The target is Cro, from Enterobacteriaceae.

Target sequence: MMTFTLKDYASQVGQVRAGERLGVTQIAISKAVRSGRNIVVHVTDDGKVSAYESKPFPAKAKKNKSVKSIHSNSGSGV

Starting nanobody binder, numbered sequentially along the chain: QVQLVESGGGLVQVGGSLRLSCVVSGSIFRINDIGWYRQAPGKRREMVADISFQSTPKYAGSVKGRFTISRDNAKKTSYLQMNNVKPEDTGVYYCRLLGPYDYWGQGTQVTVSS

Predicted complex (target, then binder):
């Protein structure tokens, strides 16, 4: 299994292709990369692509809403 | 730095077969899509086939059923099997690593003689 930051993955395959493989738009990839979100991409040996976002524990800011995650492909780990 | 080297071009008779190879270095090959393109004299470079990182092929209509694209991730190589070649298949064949930067090989000449 290979692991990349979203930034590194998108720089290798392009933001359009990264979006297609993850089930999001190129714009969503661009925004996530520019905002510096802690998103990690997993690529299995059989080519399944998935991503998850990590957040610090404990969180420093008060939140009234549930944490949102990005899972929109056929990869494992949802 | 990424390098792509095509080989296997040459002279082939109409109706014959030829296999092209493209060896890629300096990349994480197995996450990239690979394309094959050709350029005939006086024409624009056109797509012939591509193959996804998951080995899913796509073909131009003019070559479907005659050409087969494949890849070997262990050898960082893509193959284009050309069967039942026609005079219109004559040209320089290029492989391409699909991505944010267009990496191309230097090309290999294929000449179909009648």
């Amino acid at each position: 299994m290979m692991t990349f930051t979203l930034k590194d993955y998108a720089s290798q395959v392009g933001q359009v292709r990264a979006g297609e493989r993850l089930g999001v738009t190129q714009i969503a990839i661009s925004k996530a990369v520019r905002s510096g979100r802690n998103i990690v991409v997993h690529v299995t040996d059989d080519g399944k692509v998935s991503a998850y976002e990590s957040k610090p524990f404990p969180a420093k800011a008060k939140k009234n809403k549930s944490v949102k995650s990005i899972h929109s492909n056929s990869g494992s780990g949802v | 730095q990424v390098q792509l080297v095509e080989s296997g071009g040459g002279l082939v008779q109409v109706g014959g077969s030829l296999r092209l190879s493209c060896v890629v270095s300096g990349s994480i090959f197995r996450i990239n899509d690979i394309g094959w393109y050709r350029q005939a004299p006086g024409k624009r470079r056109e797509m012939v086939a591509d193959i996804s990182f998951q080995s899913t092929p796509k073909y131009a209509g003019s070559v479907k059923g005659r050409f087969t694209i494949s890849r070997d991730n262990a050898k960082k190589t893509s193959y284009l099997q050309m069967n039942n070649v026609k005079p219109e298949d004559t040209g320089v064949y290029y492989c391409r690593l699909l991505g944010p930067y267009d990496y191309w090989g230097q090309g290999t000449q294929v000449t179909v003689s009648s």

All structures here are predictions, and the effect of each mutation is judged by computation, not measured.

## Round 1: F53T and L98W

The binder's F53, in CDR2, rests against Cro's R21, G47 and V49, while L98, in CDR3, only grazes Cro's R17. Mutating them to threonine and tryptophan, respectively, is predicted to be harmful, so the starting design remains the baseline. The variant cannot be placed reliably on the target. Losing the aromatic packing at 53 is a plausible cause, but the two mutations are not tested separately.

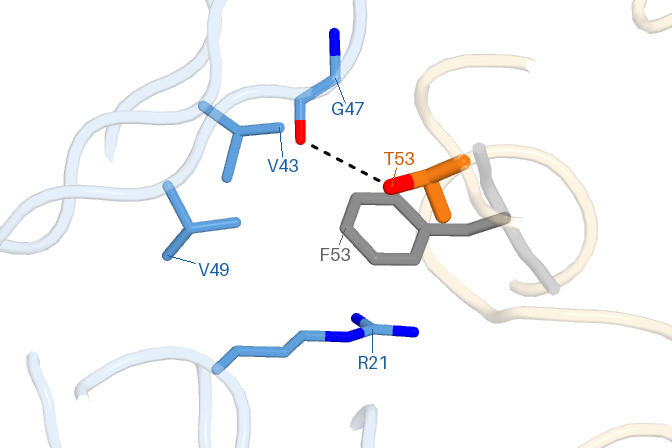
F53T beside Cro's R21, V43, G47 and V49, with the old side chain in gray, the new one in orange and target residues in blue. The close-ups each come from a single predicted structure, whose polar contacts are dashed; a bond that most other predictions lack is treated as absent in the text.

## Round 2: N32M

N32, in the binder's CDR1, hydrogen-bonds to the backbone of Cro's Q12. With methionine in its place, the modelled interaction gets much stronger, and N32M joins the baseline. M32 lies against Cro's Q12 and V13. Nearby, the binder's R30 gains a hydrogen bond to the backbone of Cro's D45, and its I31 stops packing against Cro's Q12. A flexible, nonpolar side chain probably suits this helix surface better than a short amide, which is costly to pull out of water.

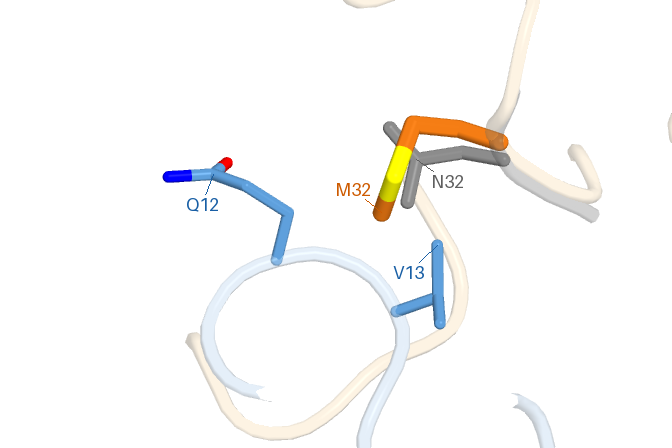
N32M with Cro's Q12 and V13.

## Round 3: G99S and P100S

Two CDR3 residues become serine: G99, which lightly brushes Cro's Q12, V13 and R17, and P100, which sits on Cro's V13 and G14. The modelled interaction weakens, and the pair is dropped. S99 hydrogen-bonds to the backbone of Cro's Q12, but S100 hardly reaches that residue, and the binder's M32 comes off Cro's V13. The new bond may not repay the loss of proline's packing and rigidity, though either mutation could be responsible.

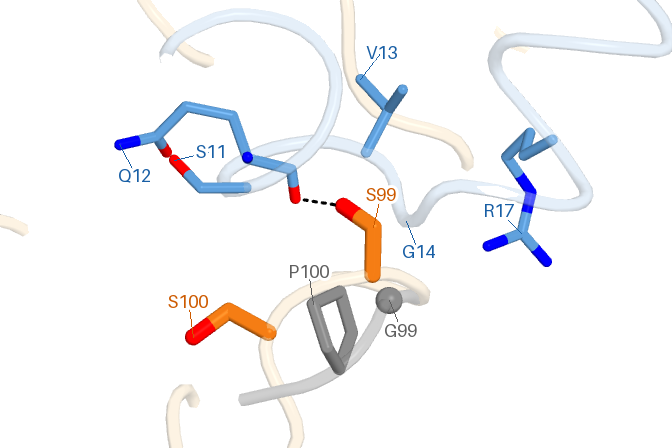
G99S and P100S near Cro's S11, Q12, V13, G14 and R17.

## Round 4: G99Q

This time the binder's G99, with its faint contacts to Cro's Q12, V13 and R17, changes alone, to glutamine. The mutation is predicted to be very harmful and is not kept. Q99 merely skims Cro's V13 and R17, and the binder's M32 again loses its packing against V13. These small changes do not explain so large an effect; the loop may need glycine's compactness or backbone freedom.

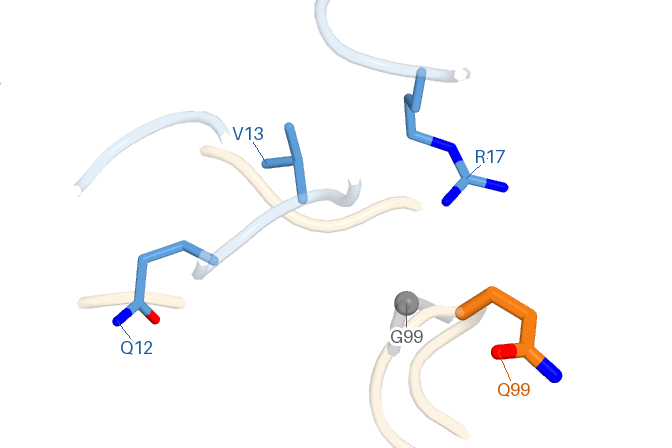
G99Q alongside Cro's Q12, V13 and R17.

## Round 5: L98R

Arginine replaces the binder's L98, whose only contact is a marginal one with Cro's R17. The result is a weaker modelled interaction, so leucine stays. R98 brings its positive charge close to that of the target's R17, making repulsion the likely reason.

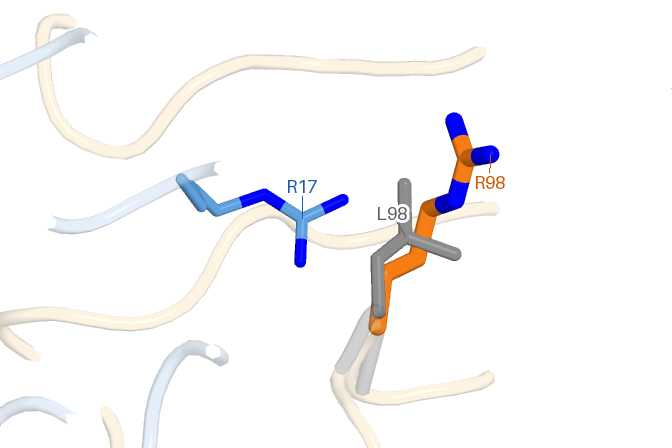
L98R next to Cro's R17.

## Round 6: I28K

In the current baseline, I28 of CDR1 just reaches Cro's Q12. Lysine here is predicted to be harmful, and the baseline holds. K28 packs against Cro's F4 and Q12, the binder's R30 adds a hydrogen bond to the backbone of Cro's T44, and its M32 loses Cro's V13. Added contacts need not help: placing a charge against phenylalanine with no acidic partner may cost more than the packing returns.

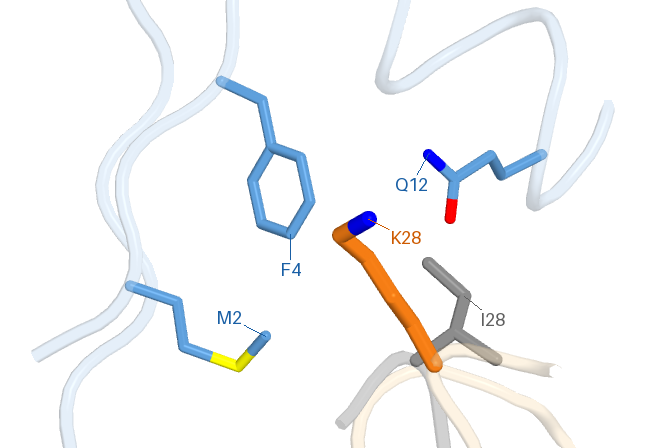
I28K with Cro's M2, F4 and Q12.

## Round 7: D33Y

The binder's D33, in CDR1, forms salt bridges with R17 and R21 on a Cro helix. When it becomes tyrosine, the modelled interaction gets far weaker, and aspartate is retained. No dependable pose emerges for the variant. A bulky, neutral ring presumably cannot stand in for a carboxylate that pairs with both arginines.

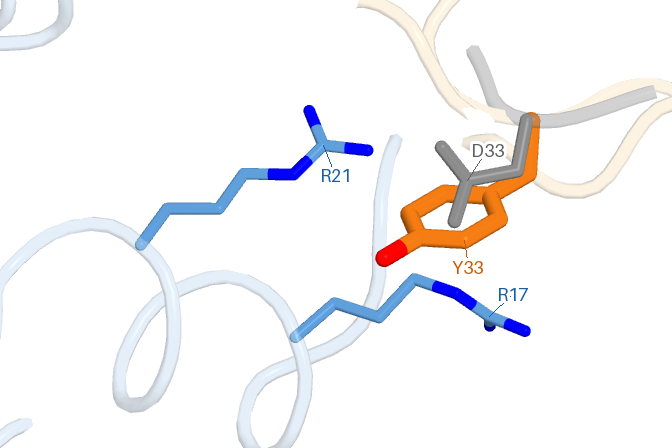
D33Y laid onto the baseline pose, with Cro's R17 and R21.

## Round 8: S52N and Q54N

Both mutations fall in CDR2, where S52 has no consistent target contact and Q54 hydrogen-bonds to the backbone of Cro's G47. Together they are predicted to be helpful, and both enter the baseline. N52 still makes no lasting contact, while N54 keeps the hydrogen bond and also nestles against G47. The shorter amide may fit the target's strand more snugly, but an indirect contribution from N52 cannot be excluded.

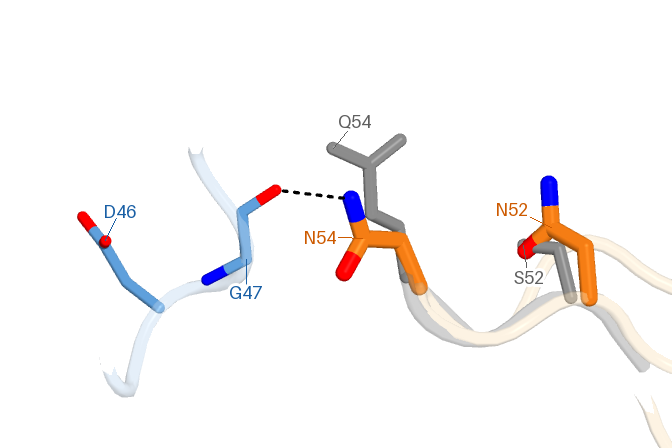
S52N and Q54N shown with Cro's D46 and G47.

## Round 9: D33T and Y101W

Threonine replaces the binder's D33, the partner of Cro's R17 and R21, and tryptophan replaces Y101 of CDR3, which scarcely meets Cro's S11. The modelled interaction weakens sharply, and neither mutation is carried forward. The variant's position on Cro is too uncertain to read contacts from. Loss of the negative charge is the likeliest cause, although the tryptophan's share is unknown.

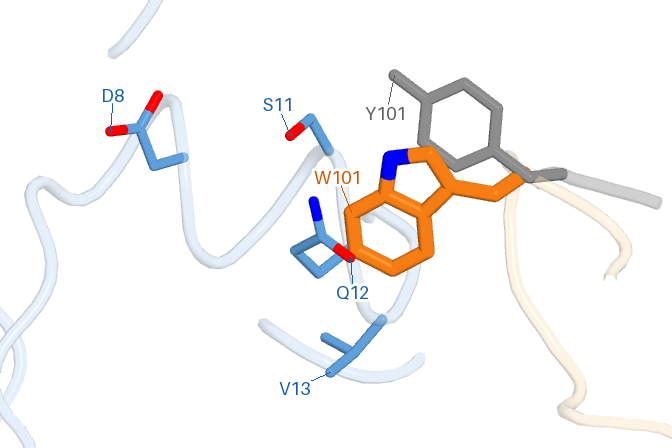
Y101W superimposed on the baseline pose, with Cro's D8, S11, Q12 and V13.

## Round 10: I28T

The binder's I28, which now leans on Cro's Q12, is mutated to threonine. This strengthens the modelled interaction and gives a new baseline. T28 packs against Cro's M2 and F4 and hydrogen-bonds to its Q12. The binder's I31 also regains its contact with Q12, while its M32 gives up Cro's V13, so that last contact appears dispensable. Threonine seems to suit this mixed patch, offering a methyl group to the nonpolar residues and an uncharged hydroxyl to the glutamine.

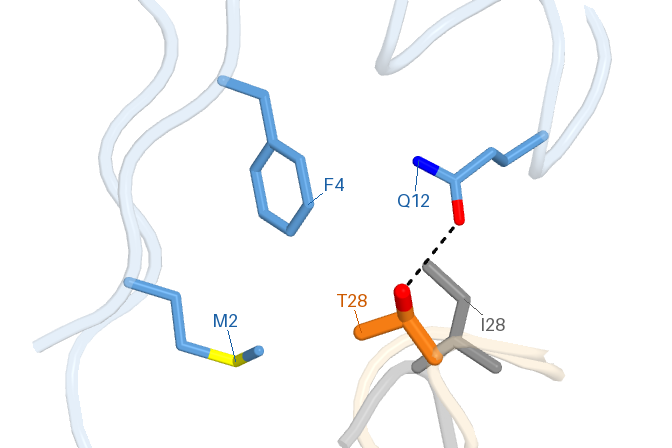
I28T among Cro's M2, F4 and Q12.

## Round 11: D33E

Glutamate keeps the charge with which the binder's D33 engages Cro's R17 and R21, but adds a methylene group. The change is predicted to be very harmful and is discarded. The binder shifts on the target, leaving E33 without a stable contact. Charge alone therefore seems insufficient: the carboxylate probably has to sit at aspartate's distance from the backbone.

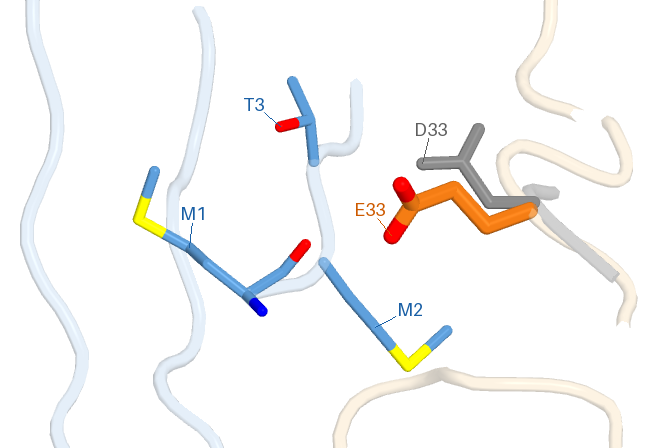
D33E with the old binder laid onto the new pose, showing Cro's M1, M2 and T3.

## Round 12: R30W

R30, in CDR1, lies along Cro's M2 and hydrogen-bonds to the backbone of Cro's D45. Tryptophan at this position makes the modelled interaction much weaker, so arginine stays. W30 contacts Cro's M2 and V43 but lacks the hydrogen bond. Elsewhere in the binder, T28 loses Cro's M2, I31 loses Cro's V43, and M32 recovers Cro's V13. The ring's packing apparently cannot replace arginine's polar reach.

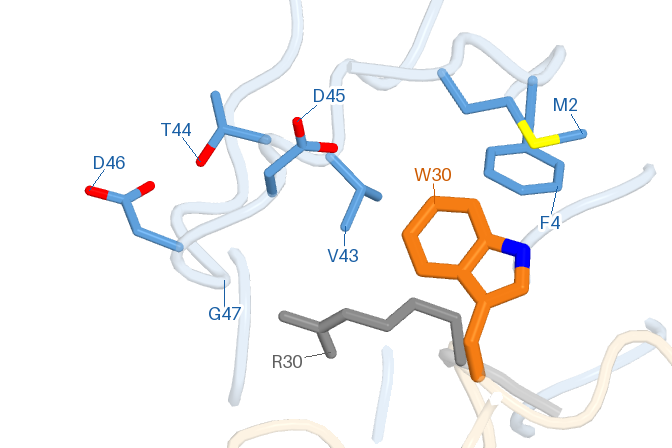
R30W with Cro's M2, F4 and V43 through G47.

## Round 13: R30G

Glycine removes the side chain that the binder's R30 extends toward Cro's M2 and D45. The prediction is strongly harmful, leaving the baseline unchanged. G30 has only a glancing contact with M2, which now meets the binder's I31 in place of its T28. Since removing the side chain also hurts, tryptophan's bulk is unlikely to be the whole explanation for the previous round.

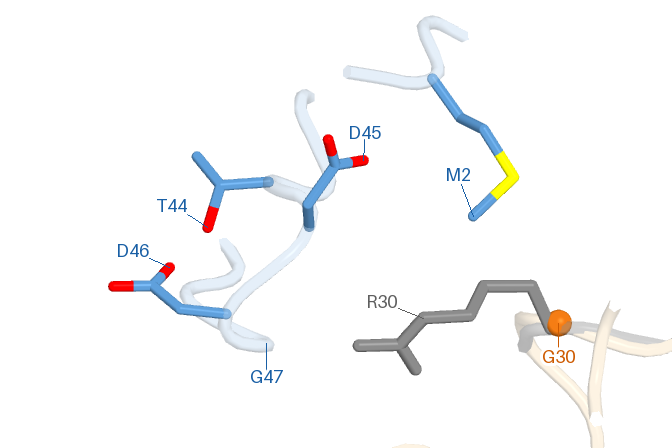
R30G near Cro's M2 and T44 through G47.

## Round 14: R30V

Compact, nonpolar valine takes the place of the binder's R30, which touches Cro's M2 and bonds to the D45 backbone. Again the modelled interaction gets far weaker, and the mutation is rejected. V30 preserves the packing against M2 but makes no hydrogen bond. All three replacements lack that bond and the positive charge near Cro's acidic D45 and D46, suggesting that one or both matter.

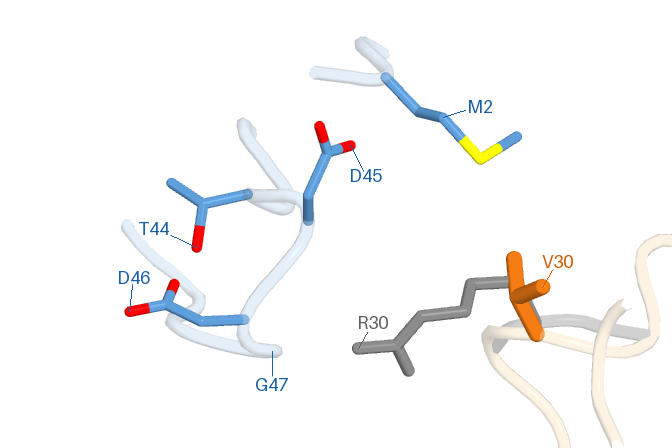
R30V beside Cro's M2 and T44 through G47.

## Round 15: D33G

The binder's D33, salt-bridged to Cro's R17 and R21, is cut back to glycine. This is predicted to be highly harmful and is not adopted. The variant has no trustworthy docked arrangement. Glycine cannot crowd the site, so the missing salt bridges are the probable cause, perhaps along with a looser loop.

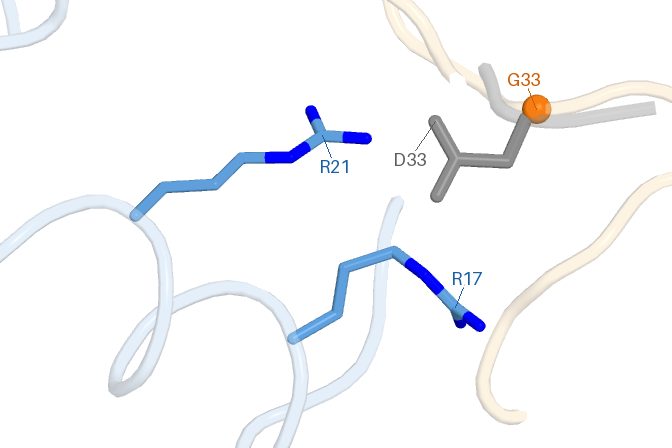
D33G overlaid on the baseline pose, with Cro's R17 and R21.

## Round 16: D33K

Lysine reverses the charge of the binder's D33, which pairs with Cro's R17 and R21. A much weaker modelled interaction follows, and the baseline stands. The prediction does not settle on a pose. Lysine would be expected both to forfeit the salt bridges and to repel the arginines.

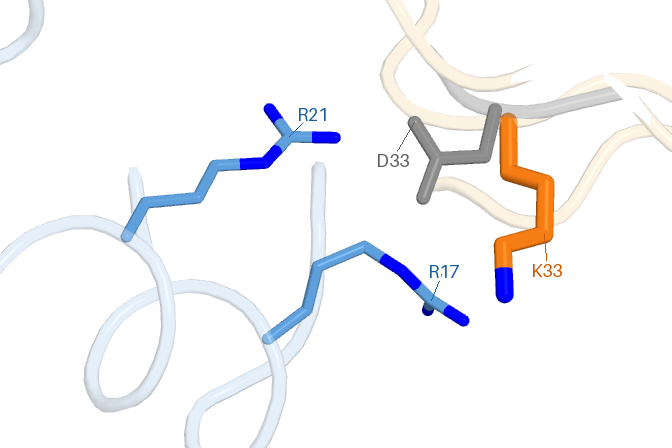
D33K placed on the baseline pose, beside Cro's R17 and R21.

## Round 17: D33Y and N54R

Tyrosine again replaces the binder's D33 opposite Cro's R17 and R21, while arginine replaces its N54, which touches Cro's G47 and bonds to that residue's backbone. The combination is predicted to be very harmful and is set aside. No reliable pose is found. D33Y alone has a similar effect in round 7, so little can be concluded about N54R.

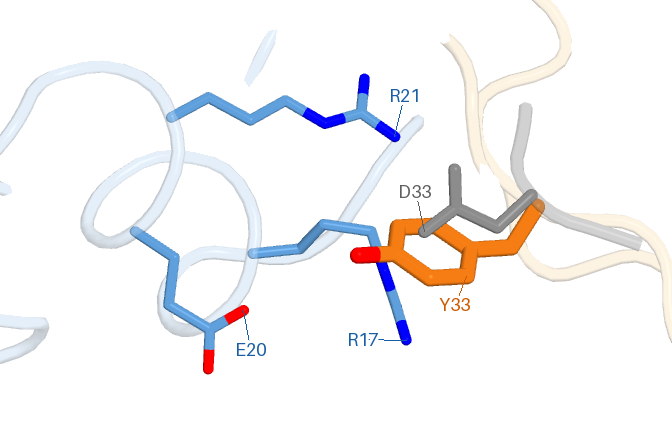
D33Y mapped onto the baseline pose, with Cro's R17, E20 and R21.

## Round 18: L98Y and P100I

In CDR3, L98 sits at the fringe of Cro's V13 and R17, and P100 covers Cro's V13 and G14. With tyrosine and isoleucine there, the modelled interaction weakens greatly, and neither is kept. Y98 only brushes Cro's Q12 and R17. I100 packs against Cro's S11 and forms a backbone-to-backbone hydrogen bond with its Q12. As in round 3, a new hydrogen bond may be poor compensation for proline's fit, though neither round isolates position 100.

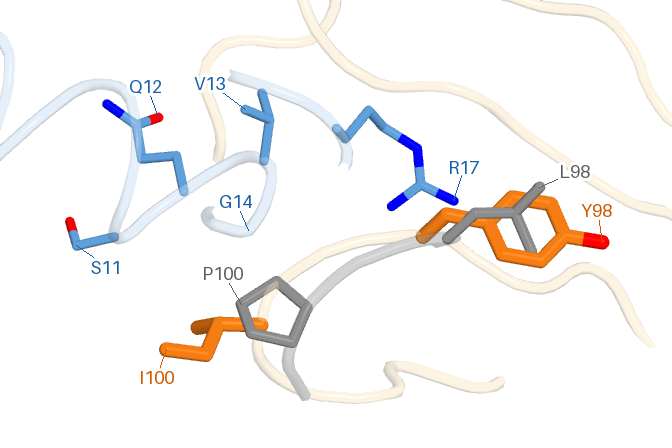
L98Y and P100I with Cro's S11, Q12, V13, G14 and R17.

## The final design and what Cro favors

The best design is the baseline from round 10, carrying I28T, N32M, S52N and Q54N. Its modelled interaction is much stronger than the starting design's, and its interface is predicted with confidence.

Final sequence: QVQLVESGGGLVQVGGSLRLSCVVSGSTFRIMDIGWYRQAPGKRREMVADINFNSTPKYAGSVKGRFTISRDNAKKTSYLQMNNVKPEDTGVYYCRLLGPYDYWGQGTQVTVSS

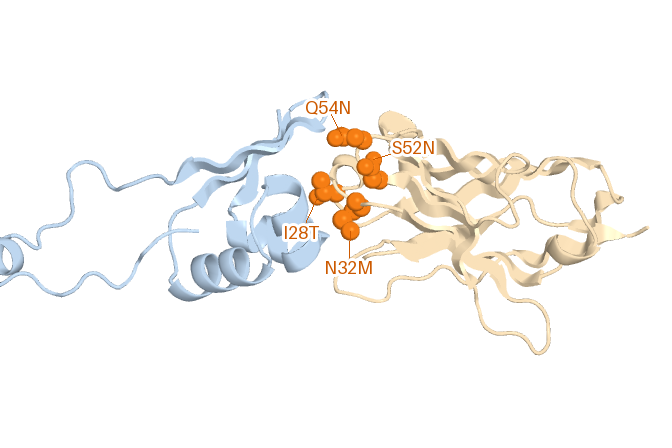
The whole final complex, with Cro in pale blue, the binder in pale orange and the side chains that differ from the start as orange spheres.

The predictions favor an interface built around the binder's CDR1. Position 33 calls for aspartate facing Cro's R17 and R21, and even glutamate is a poor substitute. Position 30 favors arginine, which spans Cro's M2 and the D45 backbone. A small, uncharged hydrogen-bonding residue, threonine, suits position 28, and flexible, nonpolar methionine suits 32. The binder's I31, never mutated, packs against Cro's F4, Y9, Q12, V13 and V43.

In CDR2, the favored design has aromatic F53 over Cro's R21, G47 and V49, with asparagines at 52 and 54. In CDR3 it keeps glycine at 99 and proline at 100, the latter against Cro's V13 and G14. The evidence for positions 52, 53, 54 and 100 comes only from paired mutations. The predictions argue against replacing the binder's D33 or R30, putting a positive charge at 28 or 98, or enlarging G99.